Designing a minibinder against an Azospira STAS domain protein

The target is a STAS domain-containing protein from Azospira; the sequence used may be just one domain of it.

Target sequence: MEMKTHSADGVMHLALQGEFTIYDAGIKDELLALCAGPRVEIDLSQVNEIDSVGVQLLLLVLRQAQMQQRSLRLVALHPAVNTMFELYDLHQTFGLDNNGELPS

The site is mostly helical. It offers nonpolar residues (Ala25, Val53, Leu57, Leu59, Leu60, Leu87, Leu90), Tyr88, polar Ser52, Gln56 and Thr93, and charged Lys28, Arg63 and Glu86. Loops contribute Ile22, Asp51 and Asp89.

Starting binder: MRRYRLSRRKRRALEIALRLLEEVEKLDDSEESRKKVAALKNEVLAIIFVAQFLENGDNPEEAEWLFEFIFERMRKKFGFPEEFDEVFRQ

Predicted complex (target, then binder):
Amino acid sequence: MEMKTHSADGVMHLALQGEFTIYDAGIKDELLALCAGPRVEIDLSQVNEIDSVGVQLLLLVLRQAQMQQRSLRLVALHPAVNTMFELYDLHQTFGLDNNGELPS
Amino acid sequence: MRRYRLSRRKRRALEIALRLLEEVEKLDDSEESRKKVAALKNEVLAIIFVAQFLENGDNPEEAEWLFEFIFERMRKKFGFPEEFDEVFRQ
């Protein structure tokens, strides 16, 4: 799994690509550090496989943002990610509608 | 104090995982039951992994929060028996 970042207008944009699974458990500290800013957007449209470990890492990013009263948005979900969010009932938790889209 | 032999959180996670596996054995072969089996197995692995993965790190409170969050979601979604609540309260 690869992570690409860029900052624009005070927002950290993080794009994940590939498989986000148990084999990525070791990236926890790096992921949390990249997402420690006041406004973070994560693009998951290129994550074509995810398991419960990937979901749990996303929940830790959310917890970090909530504890520090910071903004986290998931801006796009690959269908594989959306399926896992349905399994865990997580769309509203991340501020998404049932199709995995941000409300207008 | 011997906090690394087997933590209370690991024991609770394993107990919950074992009870979830017992519920899997009671399900029939219908398509609806197969979906529940897959969800239960996936959540059992997630619970075990969270307990091991995050407990061995520097922040056991993250592991506790994540465990409570995931289990509460599963309980609401699948309607597990009240006896699972008692395992949580220990």

This 90-residue minibinder meets the site through helices 2 and 3. Every structure and binding outcome here is computed, and none is measured. Mutations are always in the binder, and each mutant is compared with its parent, the best design so far.

(1) Mutant: tyrosine in place of Phe53 and tryptophan in place of Arg73; predicted classification: affinity-reducing. In the parent, Phe53 rests on target Ala25, while Arg73 lies against target Leu90 and hydrogen-bonds to target Thr93. Rigid tryptophan may be unable to copy that polar reach, but the mutant has no reliable pose to inspect.

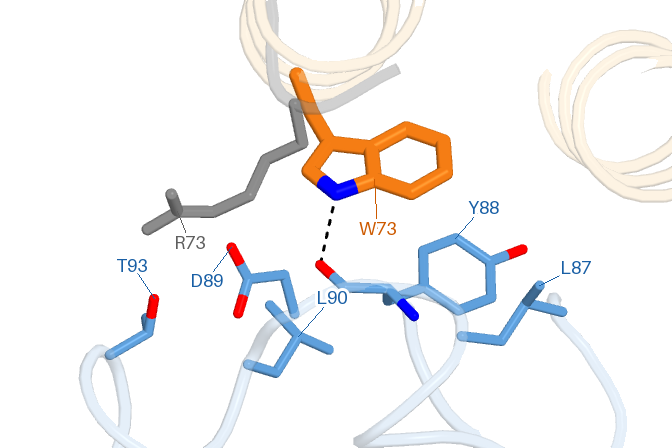
Tryptophan in place of Arg73 near target Leu90 and Thr93, with the old side chain gray, the new one orange and target residues blue. Here and below, any dashes link polar atoms that lie close in one sampled model; some don't hold up in repeat predictions, and the text doesn't count them.

(2) As a result of leucine in place of Phe49 and glutamate in place of Phe53, predicted affinity is neither clearly gained nor lost. The parent's rings cover target Ile22, Val53 and Ala25. The mutant's placement is uncertain, so contacts cannot explain the tie, and the parent stays.

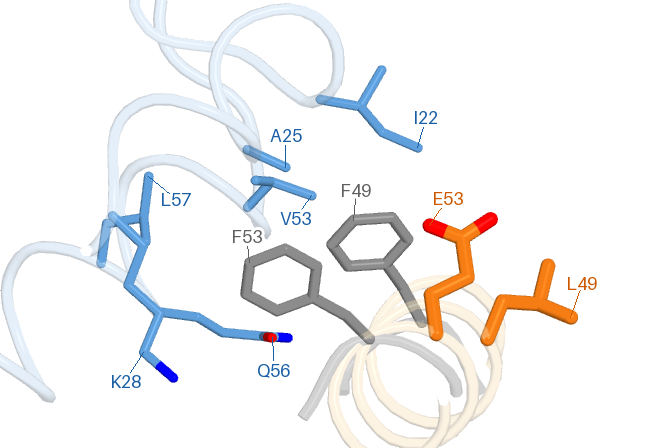
Leucine in place of Phe49 and glutamate in place of Phe53, near target Ile22, Ala25 and Val53.

(3) As a result of methionine in place of Phe53 and aspartate in place of Glu62, predicted affinity increases greatly. Position 53 moves from target Ala25 to target Lys28 and Leu60. Position 62 gives up those two residues and forms its salt bridge with target Arg63 instead. Binder Asn42 also gains hydrogen bonds to target Ser52. Flexible methionine and the shorter acid may fit together better, though their effects cannot be separated. Both are carried forward.

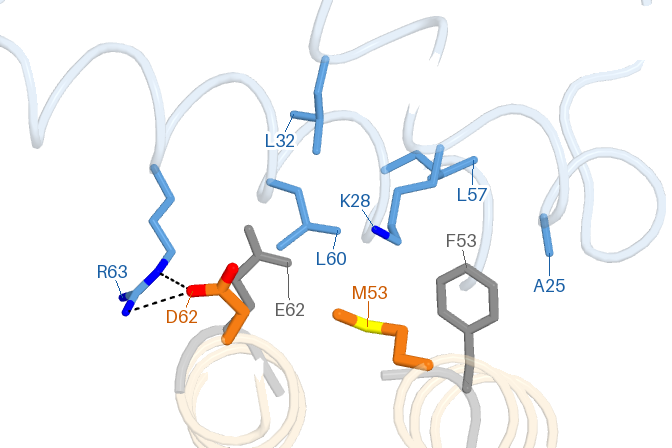
Aspartate in place of Glu62 and methionine in place of Phe53, near target Lys28, Leu60 and Arg63.

(4) With tyrosine in place of Asn42 and glutamate in place of Arg73, the binder is predicted to grip the target far worse. Asn42 sits tightly against target Ser52 and Met84, and Arg73 hydrogen-bonds to target Thr93 and the backbone of target Asp89. No dependable pose emerges; the ring may crowd Ser52, and the acid may repel Asp89.

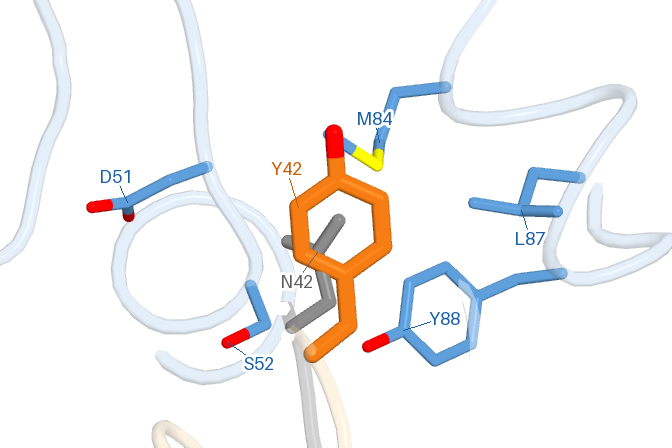
Tyrosine in place of Asn42, near target Ser52 and Met84.

(5) Mutant: lysine in place of Ile70 and leucine in place of Phe78; predicted classification: affinity-reducing. Lysine keeps isoleucine's contacts with target Leu59 and Tyr88, reaches target Gln56 and hydrogen-bonds to Tyr88. Leucine only grazes target Leu87, which the ring covered. Burying a charge or thinning that cover may outweigh the new bond.

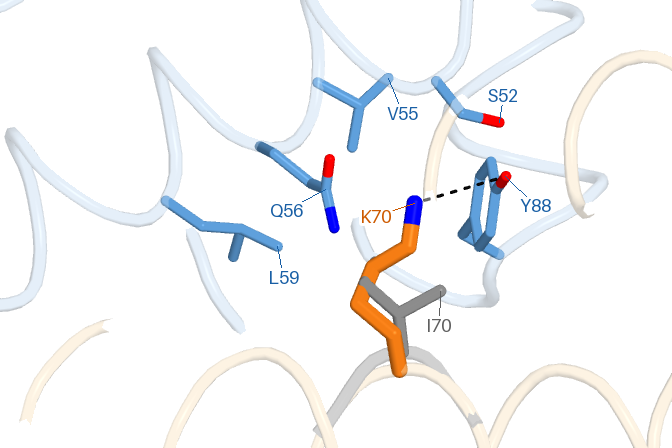
Lysine in place of Ile70, near target Gln56, Leu59 and Tyr88.

(6) As a result of glycine in place of Asn42 and glutamate in place of Pro81, substantial predicted affinity is gained. Glycine keeps the backbone hydrogen bond to target Ser52 while shedding asparagine's other contacts there and with target Met84. Removing the side chain may let helix 2 settle more comfortably. Position 81 has no steady target contact either way, but could matter through the fold. Both mutations enter the parent.

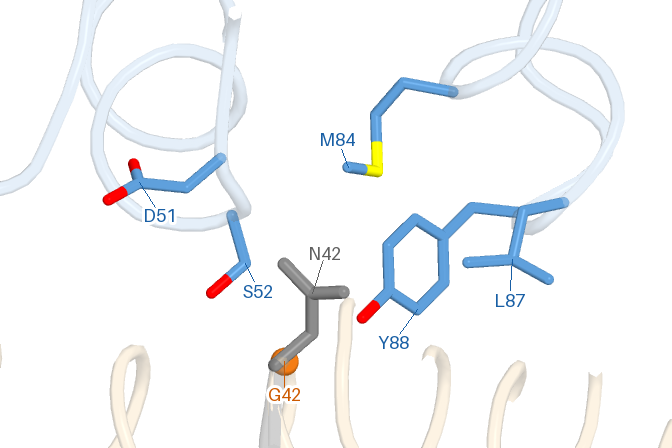
Glycine in place of Asn42, near target Ser52 and Met84.

(7) As a result of threonine in place of Lys10 and leucine in place of Ala51, predicted affinity decreases. Neither position, in helices 1 and 2 respectively, steadily touches the target before or after, so contacts do not explain the drop.

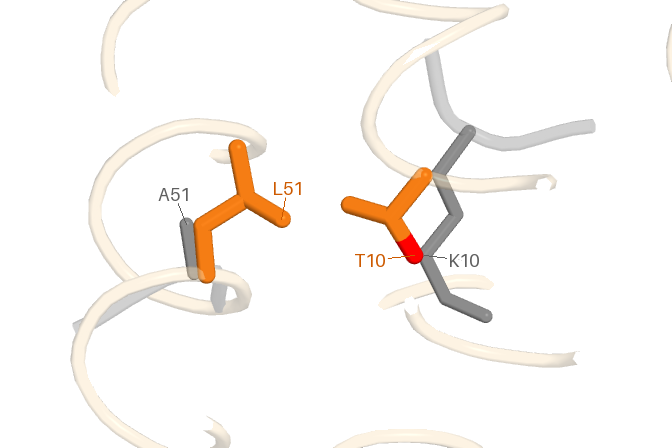
Threonine in place of Lys10 and leucine in place of Ala51, with no target residue close enough to draw.

(8) With glutamine in place of Leu45 and valine in place of Ile48, the modelled grip is far worse. Leu45 lies against target Asp51, whereas glutamine only brushes it and target Ile22 and Val53. Valine loses isoleucine's faint contact with Ile22. Helix 3 also loses its hold on target Glu86 and Leu87, suggesting that weaker nonpolar packing on helix 2 shifts the whole binder.

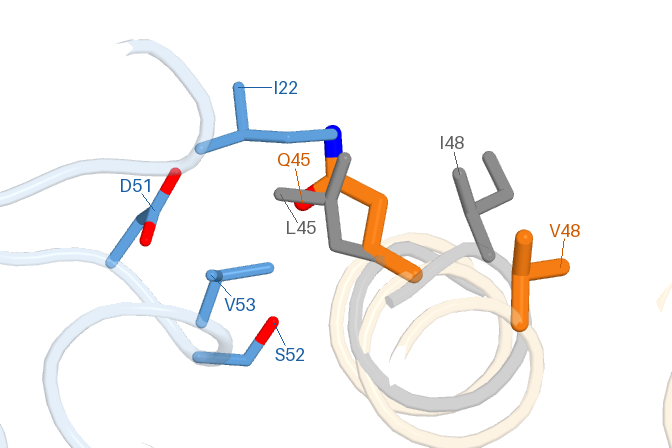
Glutamine in place of Leu45 and valine in place of Ile48, near target Ile22, Asp51 and Val53.

(9) Mutant: lysine in place of Arg11, isoleucine in place of Met74 and tyrosine in place of Phe78; predicted classification: strongly affinity-reducing. Position 11 stays out of the interface, and position 74 loses its light touch on target Tyr88. Tyr78 no longer covers target Leu87 and only skims Tyr88, perhaps because its hydroxyl suits that nonpolar spot poorly.

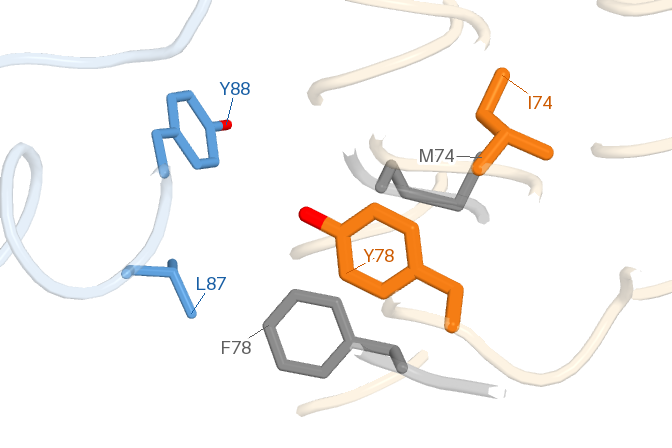
Tyrosine in place of Phe78 and isoleucine in place of Met74, near target Leu87 and Tyr88.

(10) As a result of tyrosine in place of Ala38, tyrosine in place of Asp62 and glutamine in place of Trp65, much predicted affinity is lost. The mutant cannot be placed reliably. Ala38 makes little contact, but the other changes remove the acid paired with target Arg63 and the broad ring covering target Leu59 and Arg63, both plausible causes.

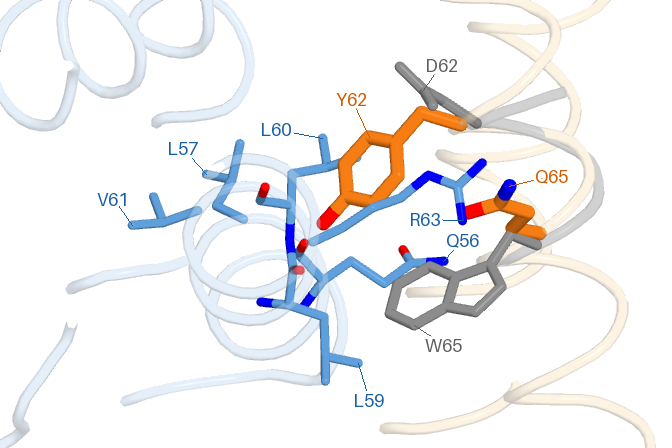
Tyrosine in place of Asp62 and glutamine in place of Trp65, laid onto the parent's pose near target Leu59, Leu60 and Arg63.

(11) As a result of tyrosine in place of Leu45 and arginine in place of Ala46, predicted affinity decreases sharply. Leu45 rests on target Asp51, and Ala46 lies close enough for its backbone to hydrogen-bond to target Ser52 and Gln56. Larger side chains probably lack room, although the mutant's pose is too uncertain to show it.

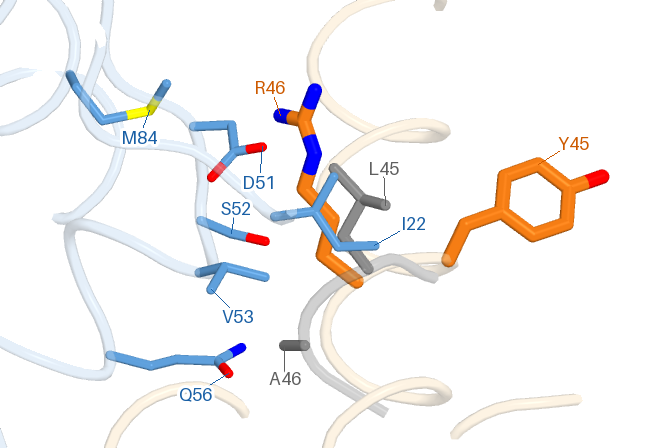
Arginine in place of Ala46 and tyrosine in place of Leu45, near target Asp51, Ser52 and Gln56.

(12) With glycine in place of Glu43, tyrosine in place of Phe49 and aspartate in place of Glu61, the binder is predicted to grip better. Tyr49 keeps the ring's contacts with target Ala25, Val53, Gln56 and Leu57 but leaves target Leu60. Positions 43 and 61 still only graze target Tyr88 and Arg63, respectively. Binder Lys35 now reaches target Leu87, and binder Ala39 meets Tyr88 and bonds to it through its backbone. Helix 2 may sit closer at that end, but no single mutation can be credited. All three are kept.

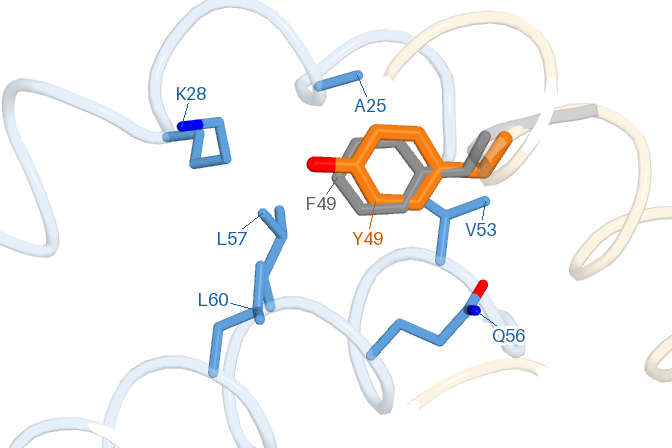
Tyrosine in place of Phe49, near target Ala25, Val53, Gln56 and Leu57.

(13) Mutant: arginine in place of Ala46 and leucine in place of Arg73; predicted classification: strongly affinity-reducing. No trustworthy pose results. Arginine may again crowd target Ser52, while leucine cannot supply Arg73's hydrogen bonds to target Thr93 and the backbone of target Tyr88 and Asp89.

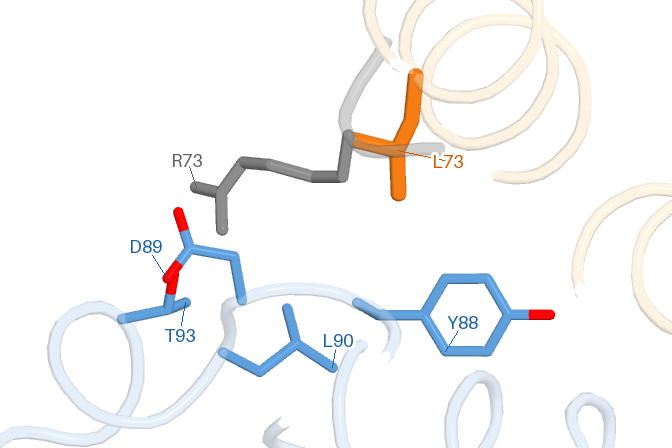
Leucine in place of Arg73, near target Tyr88, Asp89 and Thr93.

(14) As a result of valine in place of Gln52, tyrosine in place of Ile70 and methionine in place of Arg73, much predicted affinity is lost. Valine drops a faint contact with target Ile22. Tyr70 stays on target Tyr88, reaches target Ser52 and Gln56, and bonds to the Ser52 backbone. Met73 also stays on Tyr88 but makes none of arginine's hydrogen bonds, and binder Ala39 comes away from Tyr88. The added contacts apparently cannot compensate.

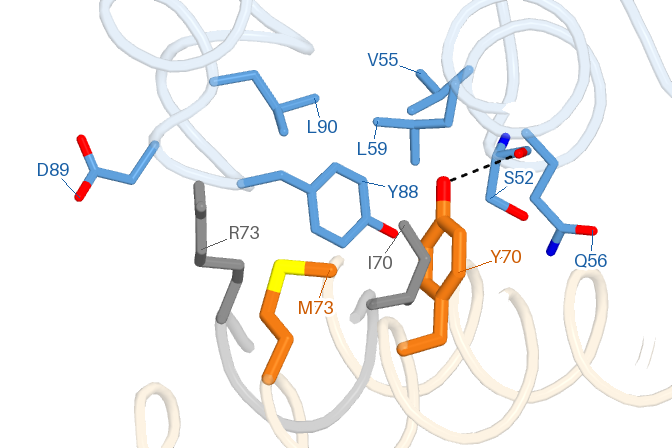
Tyrosine in place of Ile70 and methionine in place of Arg73, near target Ser52, Gln56 and Tyr88.

(15) As a result of tryptophan in place of Asp61, tryptophan in place of Phe69 and isoleucine in place of Phe78, predicted affinity decreases steeply. Each keeps its partners: target Arg63 (faintly) for 61, target Leu59, Leu90 and Thr93 for 69, and target Leu87 for 78. However, binder Lys35, Ala39 and Arg73 lose contacts with Leu87 or target Tyr88, so the reshaped side chains may nudge the helices away.

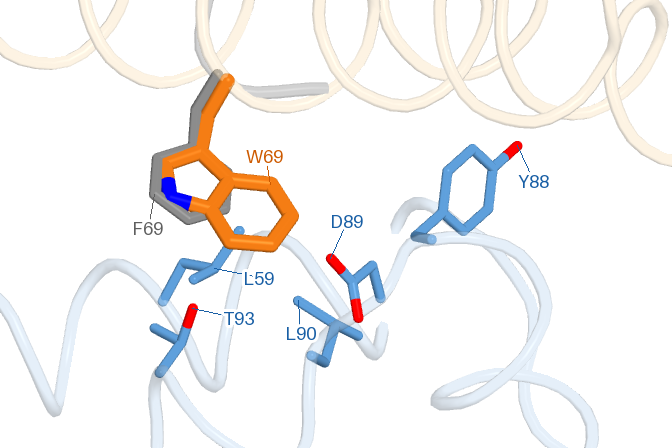
Tryptophan in place of Phe69, near target Leu59, Leu90 and Thr93.

(16) With histidine in place of Tyr49, threonine in place of Asp62 and tyrosine in place of Trp65, the expected grip is far worse. The pose becomes uncertain. Smaller rings probably cover less around target Val53 and Leu59, and neutral threonine cannot form the salt bridge with target Arg63.

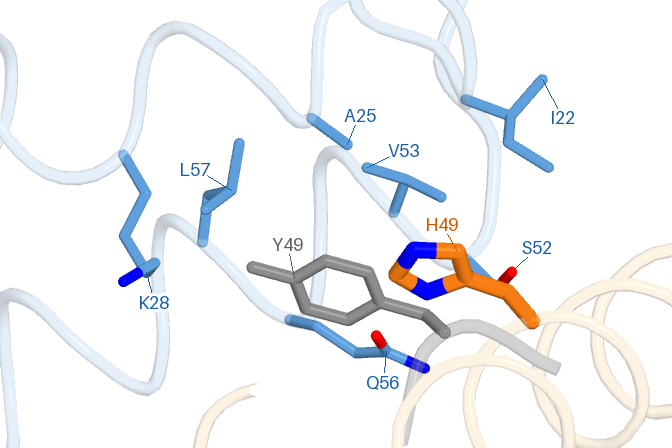
Histidine in place of Tyr49, near target Ala25, Val53, Gln56 and Leu57.

(17) Mutant: arginine in place of Ala38 and leucine in place of Met74; predicted classification: roughly affinity-neutral. Like alanine, arginine only brushes target Leu87 and Tyr88, though it also skims target Thr83 and Met84. Leucine touches Tyr88 more lightly than methionine. Gains and losses elsewhere appear to cancel, and the parent stays.

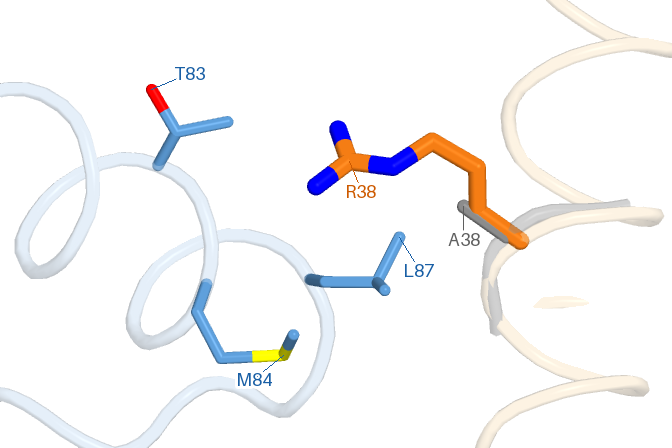
Arginine in place of Ala38, near target Thr83, Met84 and Leu87.

(18) As a result of glutamate in place of Leu45 and proline in place of Asp61, much predicted affinity is lost. Glu45 hydrogen-bonds to target Ser52, but gives up leucine's packing on target Ile22 and Val53 and brings negative charge beside target Asp51, a likely penalty. Position 61 remains peripheral, though proline could disturb helix 3.

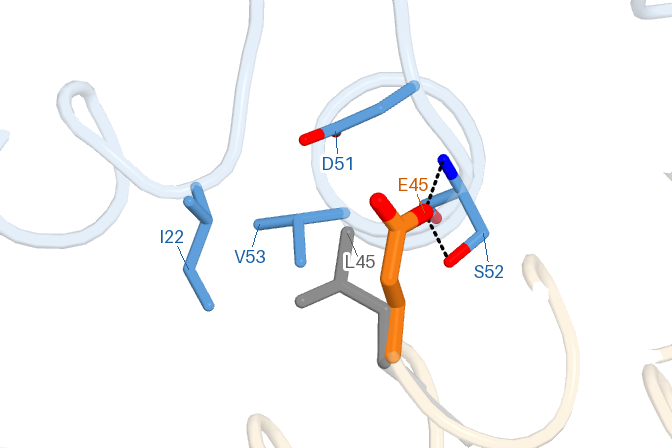
Glutamate in place of Leu45, near target Ile22, Asp51, Ser52 and Val53.

The best design is mutant 12, with a confidently modelled interface and far better predicted binding than the start. It carries Gly42, Gly43, Tyr49, Met53, Asp61, Asp62 and Glu81.

Final binder: MRRYRLSRRKRRALEIALRLLEEVEKLDDSEESRKKVAALKGGVLAIIYVAQMLENGDNPDDAEWLFEFIFERMRKKFGFEEEFDEVFRQ

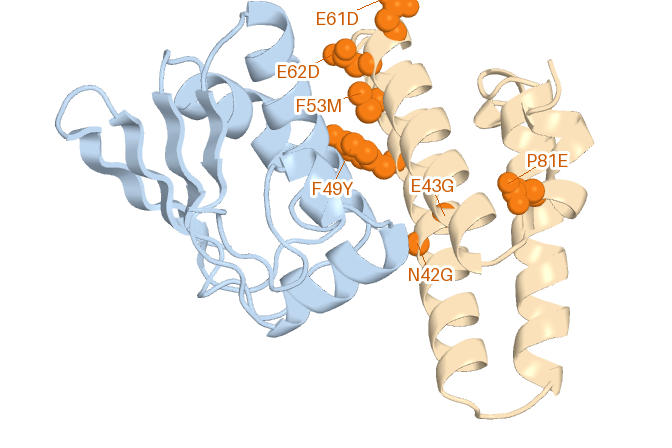
The final complex, with the target pale blue, the binder pale orange and side chains that differ from the start as orange spheres.

Because the mutations come in groups, preferences at single positions are inferences. On binder helix 2, the predictions favor small residues at 42 and 46, whose backbone bonds to target Ser52, leucine at 45 for target Ile22 and Val53, and a large aromatic at 49 across target Ala25, Val53, Gln56 and Leu57.

On helix 3, they favor a nonpolar face of Trp65, Leu66, Phe69, Ile70 and Phe78 over target Leu59, Leu60, Leu87, Tyr88 and Leu90. Polar anchors flank it: Asp62 pairs with target Arg63, Lys77 pairs with target Asp89, and Arg73 bonds to target Thr93 and the Tyr88–Asp89 backbone. The models argue against bulk at 42 or 46, polar or acidic residues at 45, losing the acid at 62, and replacing Trp65, Arg73 or Phe78. They also disfavor giving up nonpolar packing for an extra hydrogen bond.